# Side-chain requirements of a minibinder against a STAS/SEC14 domain protein

The surface covered by the binder is a largely hydrophobic helix, flanked by a loop methionine and an arginine, on a STAS/SEC14 domain-containing protein from a Myxococcales bacterium. The binder is a helical miniprotein of 82 residues. All structures and outcomes described here are computed predictions, and none has been measured.

Target sequence: MPSPSELDSLLDHPWILRTYAPVYVMRFPAEPDDATLDAFCAARERWAQRARFSCAWVCDMSQLRTMPSAKQRRMFAEHLGRFEPHDVAWNHGSAIVAPNAVIKGALTAVFWMAPPKFPNQAFGSFDDALAWAKAQLAAPMSERAAG

Starting binder: DRDAAEFAFDLIFDLLFEFPGEFDDEGERLFFRFLRRLRRLFRDFRRRKRTRRSIRRFRRRAERLKAEYLRQVQRHRRRRRR

Structure prediction before any mutation:
Amino acid sequence: MPSPSELDSLLDHPWILRTYAPVYVMRFPAEPDDATLDAFCAARERWAQRARFSCAWVCDMSQLRTMPSAKQRRMFAEHLGRFEPHDVAWNHGSAIVAPNAVIKGALTAVFWMAPPKFPNQAFGSFDDALAWAKAQLAAPMSERAAG
Amino acid sequence: DRDAAEFAFDLIFDLLFEFPGEFDDEGERLFFRFLRRLRRLFRDFRRRKRTRRSIRRFRRRAERLKAEYLRQVQRHRRRRRR
């Protein structure tokens, strides 16, 4: 069973930071482009085929200046759907760093209307998101479907 | 209902395409009021039997909330310029 470090090359992408592994950071730029987003989704899906260890993720959107296009939103949503079995099995929590209070509020409303099958929470700062993700990783998976 | 939740998601994100530098304090207050009303509308919809009619009514009412919000934002922007 591969260790996290043995799979690091599968997450070699400019938006992925492994500094806090097994809390992984996906940091989006101010204006994400379609090709780099597509490569990001593909890299995560390849990694998910082999990664079988407890993890958490921080989705850092604090640098976004433009709302992703409808095409980009569909691409990412489809990726999240394909990735969901891995999240349910191994992800202790996804922390989303919103660029402002408005986006944070929108995400909170979205999660309330359609709760994900694993822990998700929006934050106003990276430090708060990282601390929460670390705390989630330390907690037992029994509070999720994996038990 | 997933269909209604997806409609609400799209409606929320369509409003957000004017990104963070576009919201002053009043703009934020108006947007959060819109979110509260939309969440209440969704809660009321969720408590009812899910039919094609109830889904269409939810969508229609959500669009009216969006339209009201946009009018309030436009009125606010006009007053700020005066």

At the outset, binder helix 1 lies against target M67, I103, A106, V110, M113 and A114, and its D14 forms a salt bridge with target R73. Binder helix 2 follows the target helix from A101 and V102 to W112 and M113. Each candidate is made from, and compared with, the parent, meaning the best design up to that point. Its changes are carried forward only if it ranks better.

## 1. F17->A

The change F17->A removes an aromatic ring from binder helix 1, where it rests against target M67. The candidate ranks better and becomes the parent. Alanine still touches M67, which suggests that a methyl group is enough here and that the ring is more bulk than the site comfortably holds.

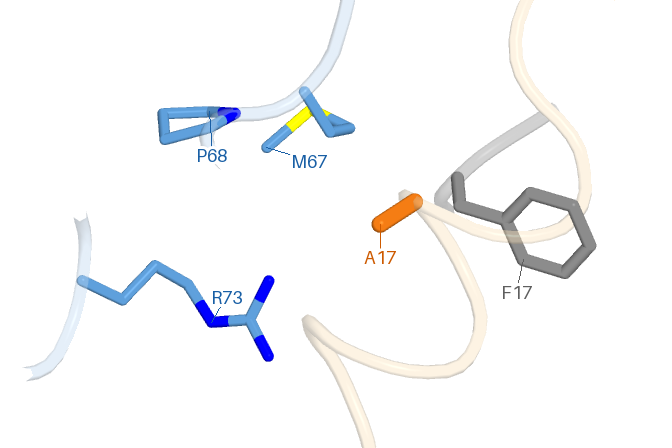
The F17->A change near target M67, P68 and R73, with the old side chain in gray, the new one in orange and target residues in blue. Throughout, dashed lines are the polar contacts of just the one model drawn; the text counts only contacts that most of the models share.

## 2. L38->G

Binder L38, in helix 2, contacts target M113 in the parent, and L38->G deletes its side chain. The result is far inferior by the score. The binder can no longer be placed on the target with confidence. Glycine offers no hydrophobic side chain and favors helices poorly, so both lost packing and a less stable helix 2 are plausible causes.

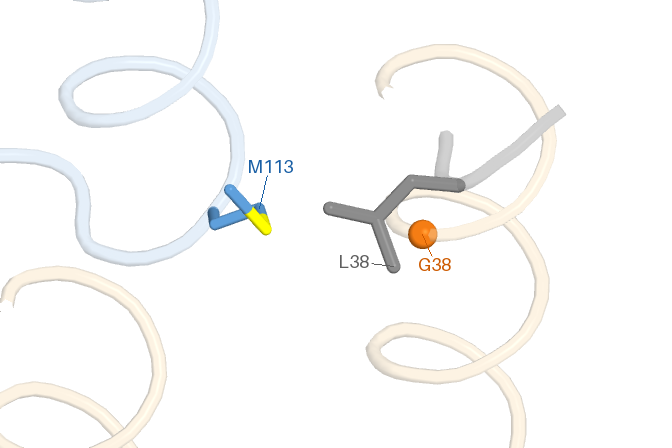
The L38->G change beside target M113.

## 3. F13->M

In binder helix 1, F13 sits among target M67, R73, A106 and L107. With F13->M, the ranking is essentially unchanged, and the parent is retained. Methionine keeps only the contact with R73, and binder I12 loses its contact with target A106. The contacts do not explain why this sparser interface costs so little.

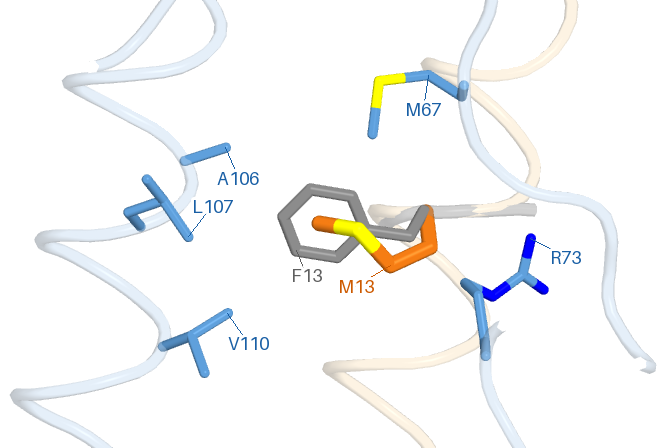
The F13->M change among target M67, R73, A106, L107 and V110.

## 4. F13->L

The change F13->L puts a branched aliphatic side chain in place of the same ring, which touches target M67, R73, A106 and L107. This candidate ranks worse. Leucine makes no consistent contact with the target, and binder I12 again parts from A106. Reach may be the distinction, since phenylalanine and the long, flexible methionine both extend to R73, while the shorter leucine may do so less readily.

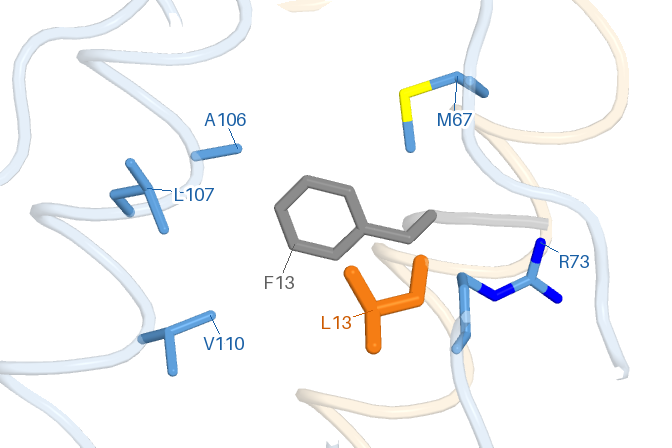
The F13->L change with target M67, R73, A106, L107 and V110.

## 5. F9->L and R46->I

This candidate combines F9->L in binder helix 1, where the ring touches target V110, with R46->I in helix 2, where the arginine lies against target W112. Together they are expected to reduce affinity greatly. L9 still meets V110, as binder F13 now does, whereas I46 has no lasting contact with the target. Losing the contact with W112 may contribute, but this candidate cannot separate the effects of the two changes.

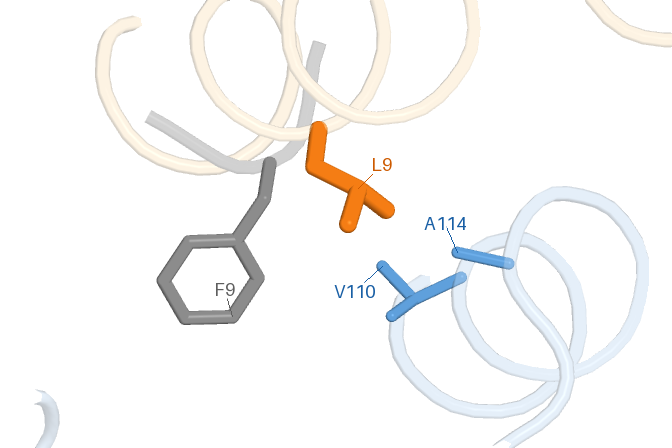
The F9->L change near target V110 and A114.

## 6. F13->L and Q72->L

Here F13->L, at the ring contacting target M67, R73, A106 and L107, is paired with Q72->L, at a position in binder helix 3 that does not engage the target. By the score, the pair is inferior to the parent. L13 touches only R73, L72 stays out of the interface, and binder I12 loses target A106. The outcome resembles that of F13->L alone, making that change the likely cause. Leucine here has the same contact as the tolerated methionine, however, so reaching R73 cannot by itself explain their difference.

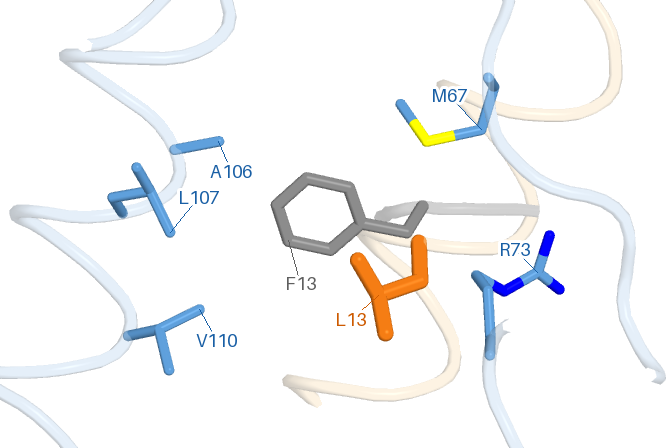
The F13->L change in this candidate, shown with target M67, R73, A106, L107 and V110.

## 7. A17->I and F42->H

The change A17->I enlarges the binder residue beside target M67, while F42->H alters a helix 2 ring that lies against target W112 and M113. The candidate ranks far worse. I17 only grazes M67, and H42 keeps M113 but loses W112. Elsewhere, binder F9 gains target A114 and binder R39 loses target A109. Renewed bulk at position 17 may fit poorly, and the smaller, more polar histidine may be a poor partner for tryptophan, though neither change is tested alone.

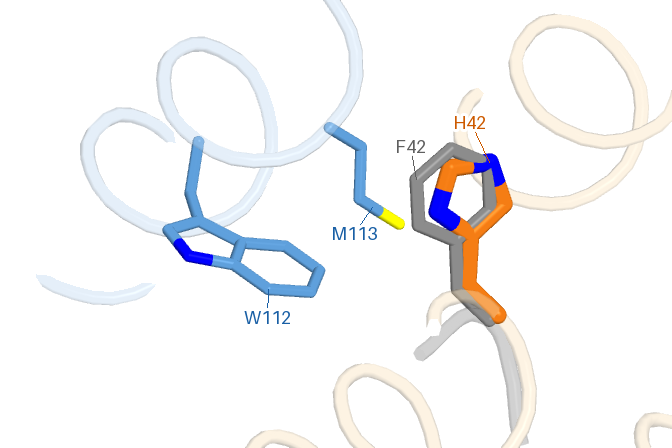
The F42->H change beside target W112 and M113.

## 8. L16->Q

Binder L16 in helix 1 contacts target M67, and L16->Q substitutes a polar amide of similar size. A large reduction in affinity is expected. The prediction yields no reliable binding arrangement, so new contacts cannot be assigned. A likely reason is that glutamine must give up water in a hydrophobic site that offers few hydrogen bonds in return.

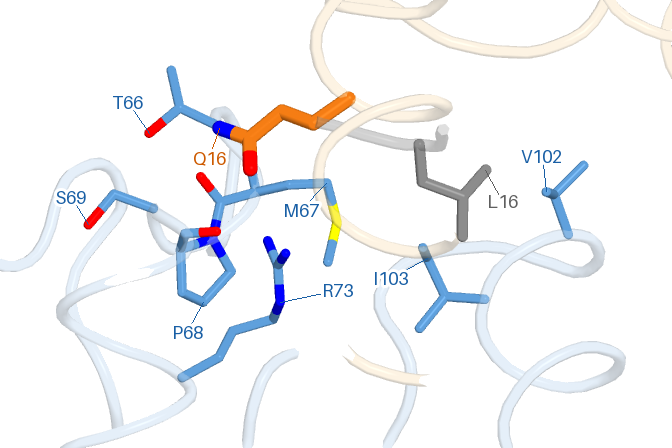
The L16->Q variant laid onto the parent's pose, with target T66, M67, P68, S69, R73, V102 and I103.

## 9. R39->L

In binder helix 2, R39 lies against target A109 and W112, and R39->L exchanges its charged side chain for a compact hydrocarbon. The candidate is superior by the score and becomes the parent, now carrying A17 and L39. Leucine preserves those contacts and adds target M113, although binder I12 loses its hold on target A106. This nonpolar patch probably suits leucine because it can be covered without partly burying a charge.

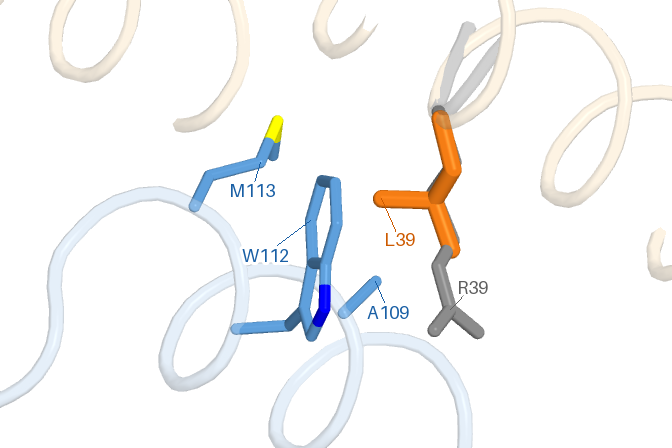
The R39->L change against target A109, W112 and M113.

## 10. F9->T and G21->I

The change F9->T shrinks a helix 1 residue that touches target R73 and V110 in the current parent. Alongside it, G21->I adds a side chain in the loop between binder helices 1 and 2, where glycine has no stable contact with the target. The pair is expected to enhance affinity, and both changes pass into the parent.

T9 retains V110. I21 settles among target L64, R65, T66, M67, P99 and I103, with a main-chain hydrogen bond to the backbone of R65 and a further backbone hydrogen bond to N100. Binder F32 gains target A101 and V102, while binder F13 exchanges target L107 for V110. Anchoring of the binder loop against the target's loops is an attractive explanation, but the gain cannot be assigned to either change alone.

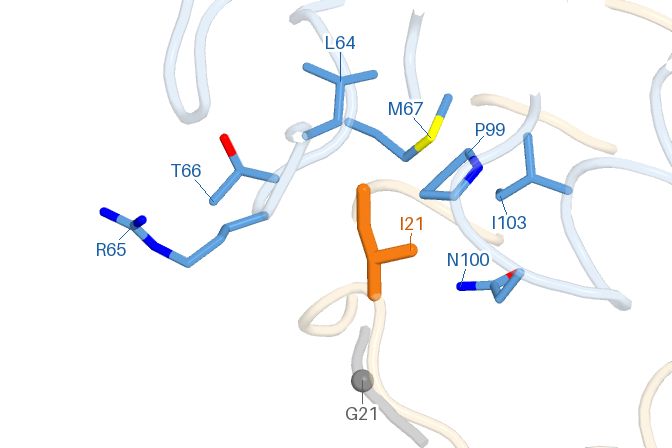
The G21->I change among target L64, R65, T66, M67, P99, N100 and I103.

## 11. F23->L and R82->Q

Binder F23, in the same loop, touches target V102, whereas the C-terminal R82 lies outside the interface. With F23->L and R82->Q, the candidate ranks about level with the parent, and neither change is kept. L23 still contacts V102, which binder L16 now also reaches, and Q82 remains uninvolved. Position 23 thus seems able to cover the valine without an aromatic ring.

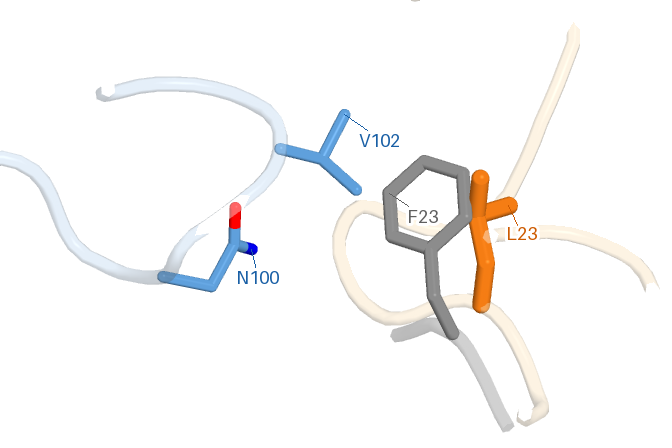
The F23->L change near target N100 and V102.

## 12. E28->Q

The change E28->Q neutralizes a residue of binder helix 2 that rests against target V102. No appreciable shift in affinity is expected, and the parent stands. Glutamine makes the same contact, suggesting that it depends on the methylene groups common to both side chains and little on charge.

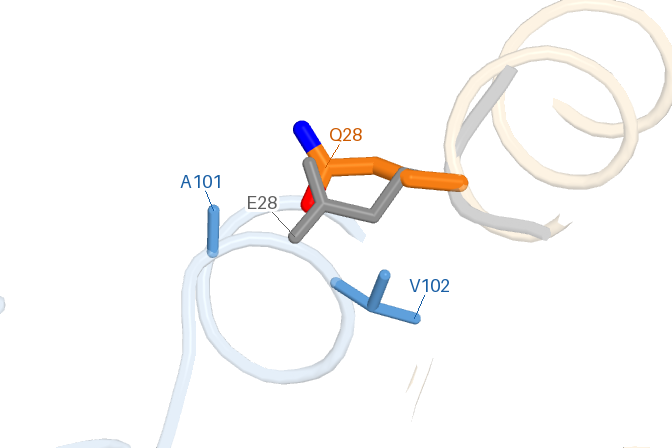
The E28->Q change beside target A101 and V102.

## 13. I12->L and R43->W

Binder I12 in helix 1 has only marginal contact with target A106 and M113, and binder R43 in helix 2 lies against target W112. The changes I12->L and R43->W give a candidate comparable to the parent by the score, so they are not adopted. L12 makes definite contact with A106, and W43 maintains the contact with W112. Unless opposing effects cancel, both positions appear tolerant, with no evident benefit from a second indole beside W112.

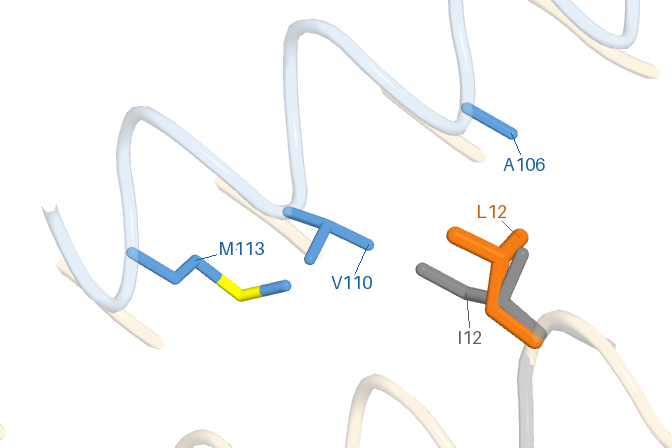
The I12->L change with target A106, V110 and M113.

## 14. L16->T and R46->D

This candidate joins L16->T, at the binder leucine touching target M67, to R46->D, at an arginine that now only brushes target W112 and M113. It ranks worse than the parent. T16 contacts target I103 in place of M67, and D46 is disengaged. Binder I12 and F13 gain target A106 and L107, respectively, while binder F32 and L35 lose V102 and A109. A cost for polarity at position 16 would agree with L16->Q, although the charge reversal at position 46 may also contribute.

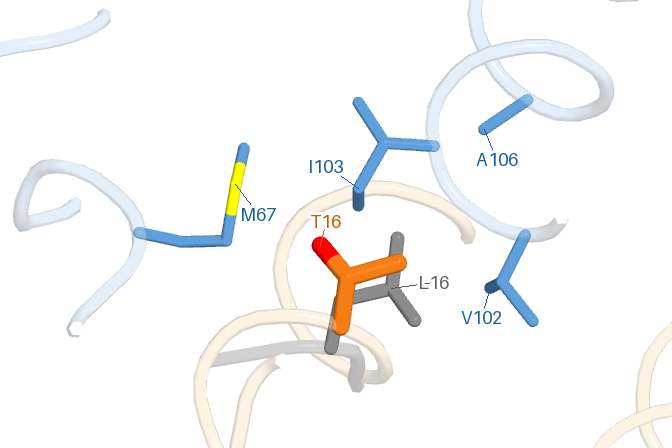
The L16->T change among target M67, V102, I103 and A106.

## 15. I21->V and F31->Y

The change I21->V removes one carbon from the binder loop residue that contacts target L64 through M67, P99 and I103 and hydrogen bonds to R65 and N100. In helix 2, F31->Y adds a hydroxyl to a ring touching target V102 and A106. The combination is far inferior by the score.

V21 holds none of the isoleucine's contacts or hydrogen bonds, whereas Y31 retains V102 and A106. Binder I12 gains target A106, and binder F32 loses target G105. Release of the loop is the likely cost, but it could follow either from the shorter valine or from a shift imposed by the tyrosine.

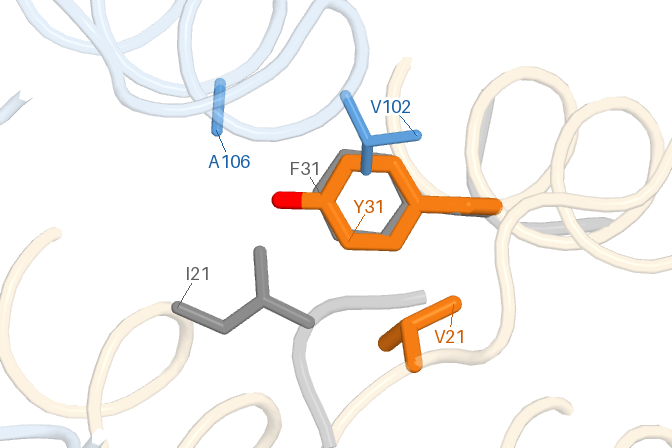
The I21->V and F31->Y candidate, with the parent laid onto the new pose and target V102 and A106 drawn.

## 16. T9->L

Binder T9 in helix 1 contacts target V110, and T9->L makes it larger and more hydrophobic. The change is expected to reduce affinity sharply, and threonine is retained. Leucine keeps V110 and adds target M113, so the contacts do not account for the result. Both candidates containing L9 rank far worse, while phenylalanine and threonine each occur in parents, which hints at a mismatch of shape more than of size.

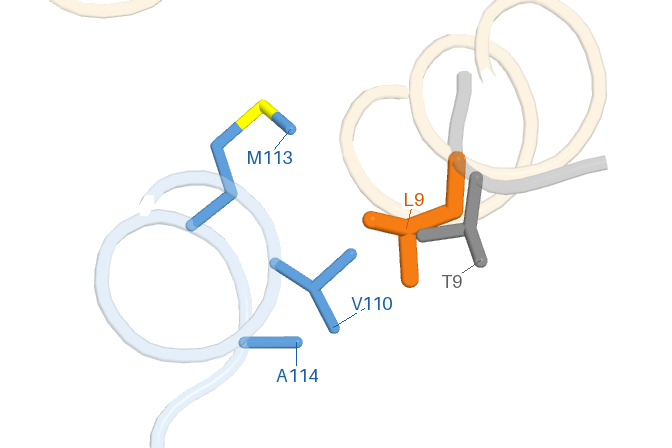
The T9->L change near target V110, M113 and A114.

## The resulting design and the preferences of the target

The best design is candidate 10, which carries F9->T, F17->A, G21->I and R39->L. It ranks far better than the starting binder, and its interface is predicted with confidence.

Final binder: DRDAAEFATDLIFDLLAEFPIEFDDEGERLFFRFLRRLLRLFRDFRRRKRTRRSIRRFRRRAERLKAEYLRQVQRHRRRRRR

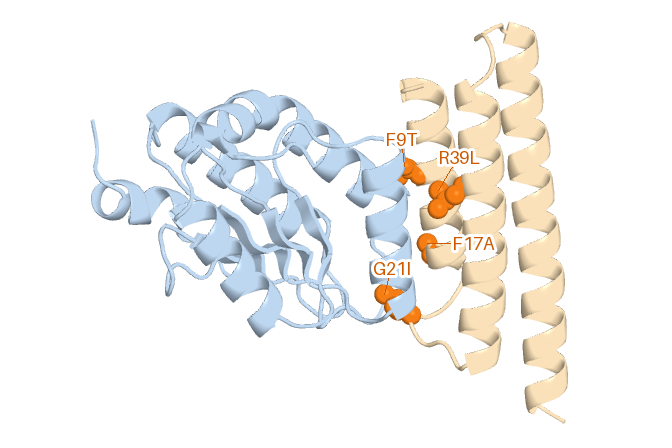
The whole final complex, with the target in pale blue, the binder in pale orange and the side chains that differ from the start as orange spheres.

The predictions favor a binder that covers the target's hydrophobic helix and the adjoining M67 loop with closely fitted nonpolar side chains. On binder helix 1, this means leucine at 16, a small residue such as alanine at 17, and phenylalanine or methionine at 13, next to the salt bridge from binder D14 to target R73. Isoleucine at 21, favored together with threonine at 9, extends the interface into the target's loops through packing and backbone hydrogen bonds.

On binder helix 2, F31, F32 and L35 cover the target from A101 to A109, and L39 and F42 meet target W112 and M113. Leucine is preferred to arginine at 39. L38 is also worth preserving, perhaps as structural support, since it is not among the final contacts. Binder positions 12, 23, 28 and 43 appear to tolerate the substitutions tried.

The predictions disfavor leucine at binder positions 9 and 13, glutamine at 16 and glycine at 38. They also disfavor A17->I with F42->H, L16->T with R46->D, and I21->V with F31->Y, although the responsible member of each pair is unresolved. Across this surface, predicted affinity appears to depend on the shape of each side chain as well as its hydrophobicity, and an added contact does not by itself make a better design.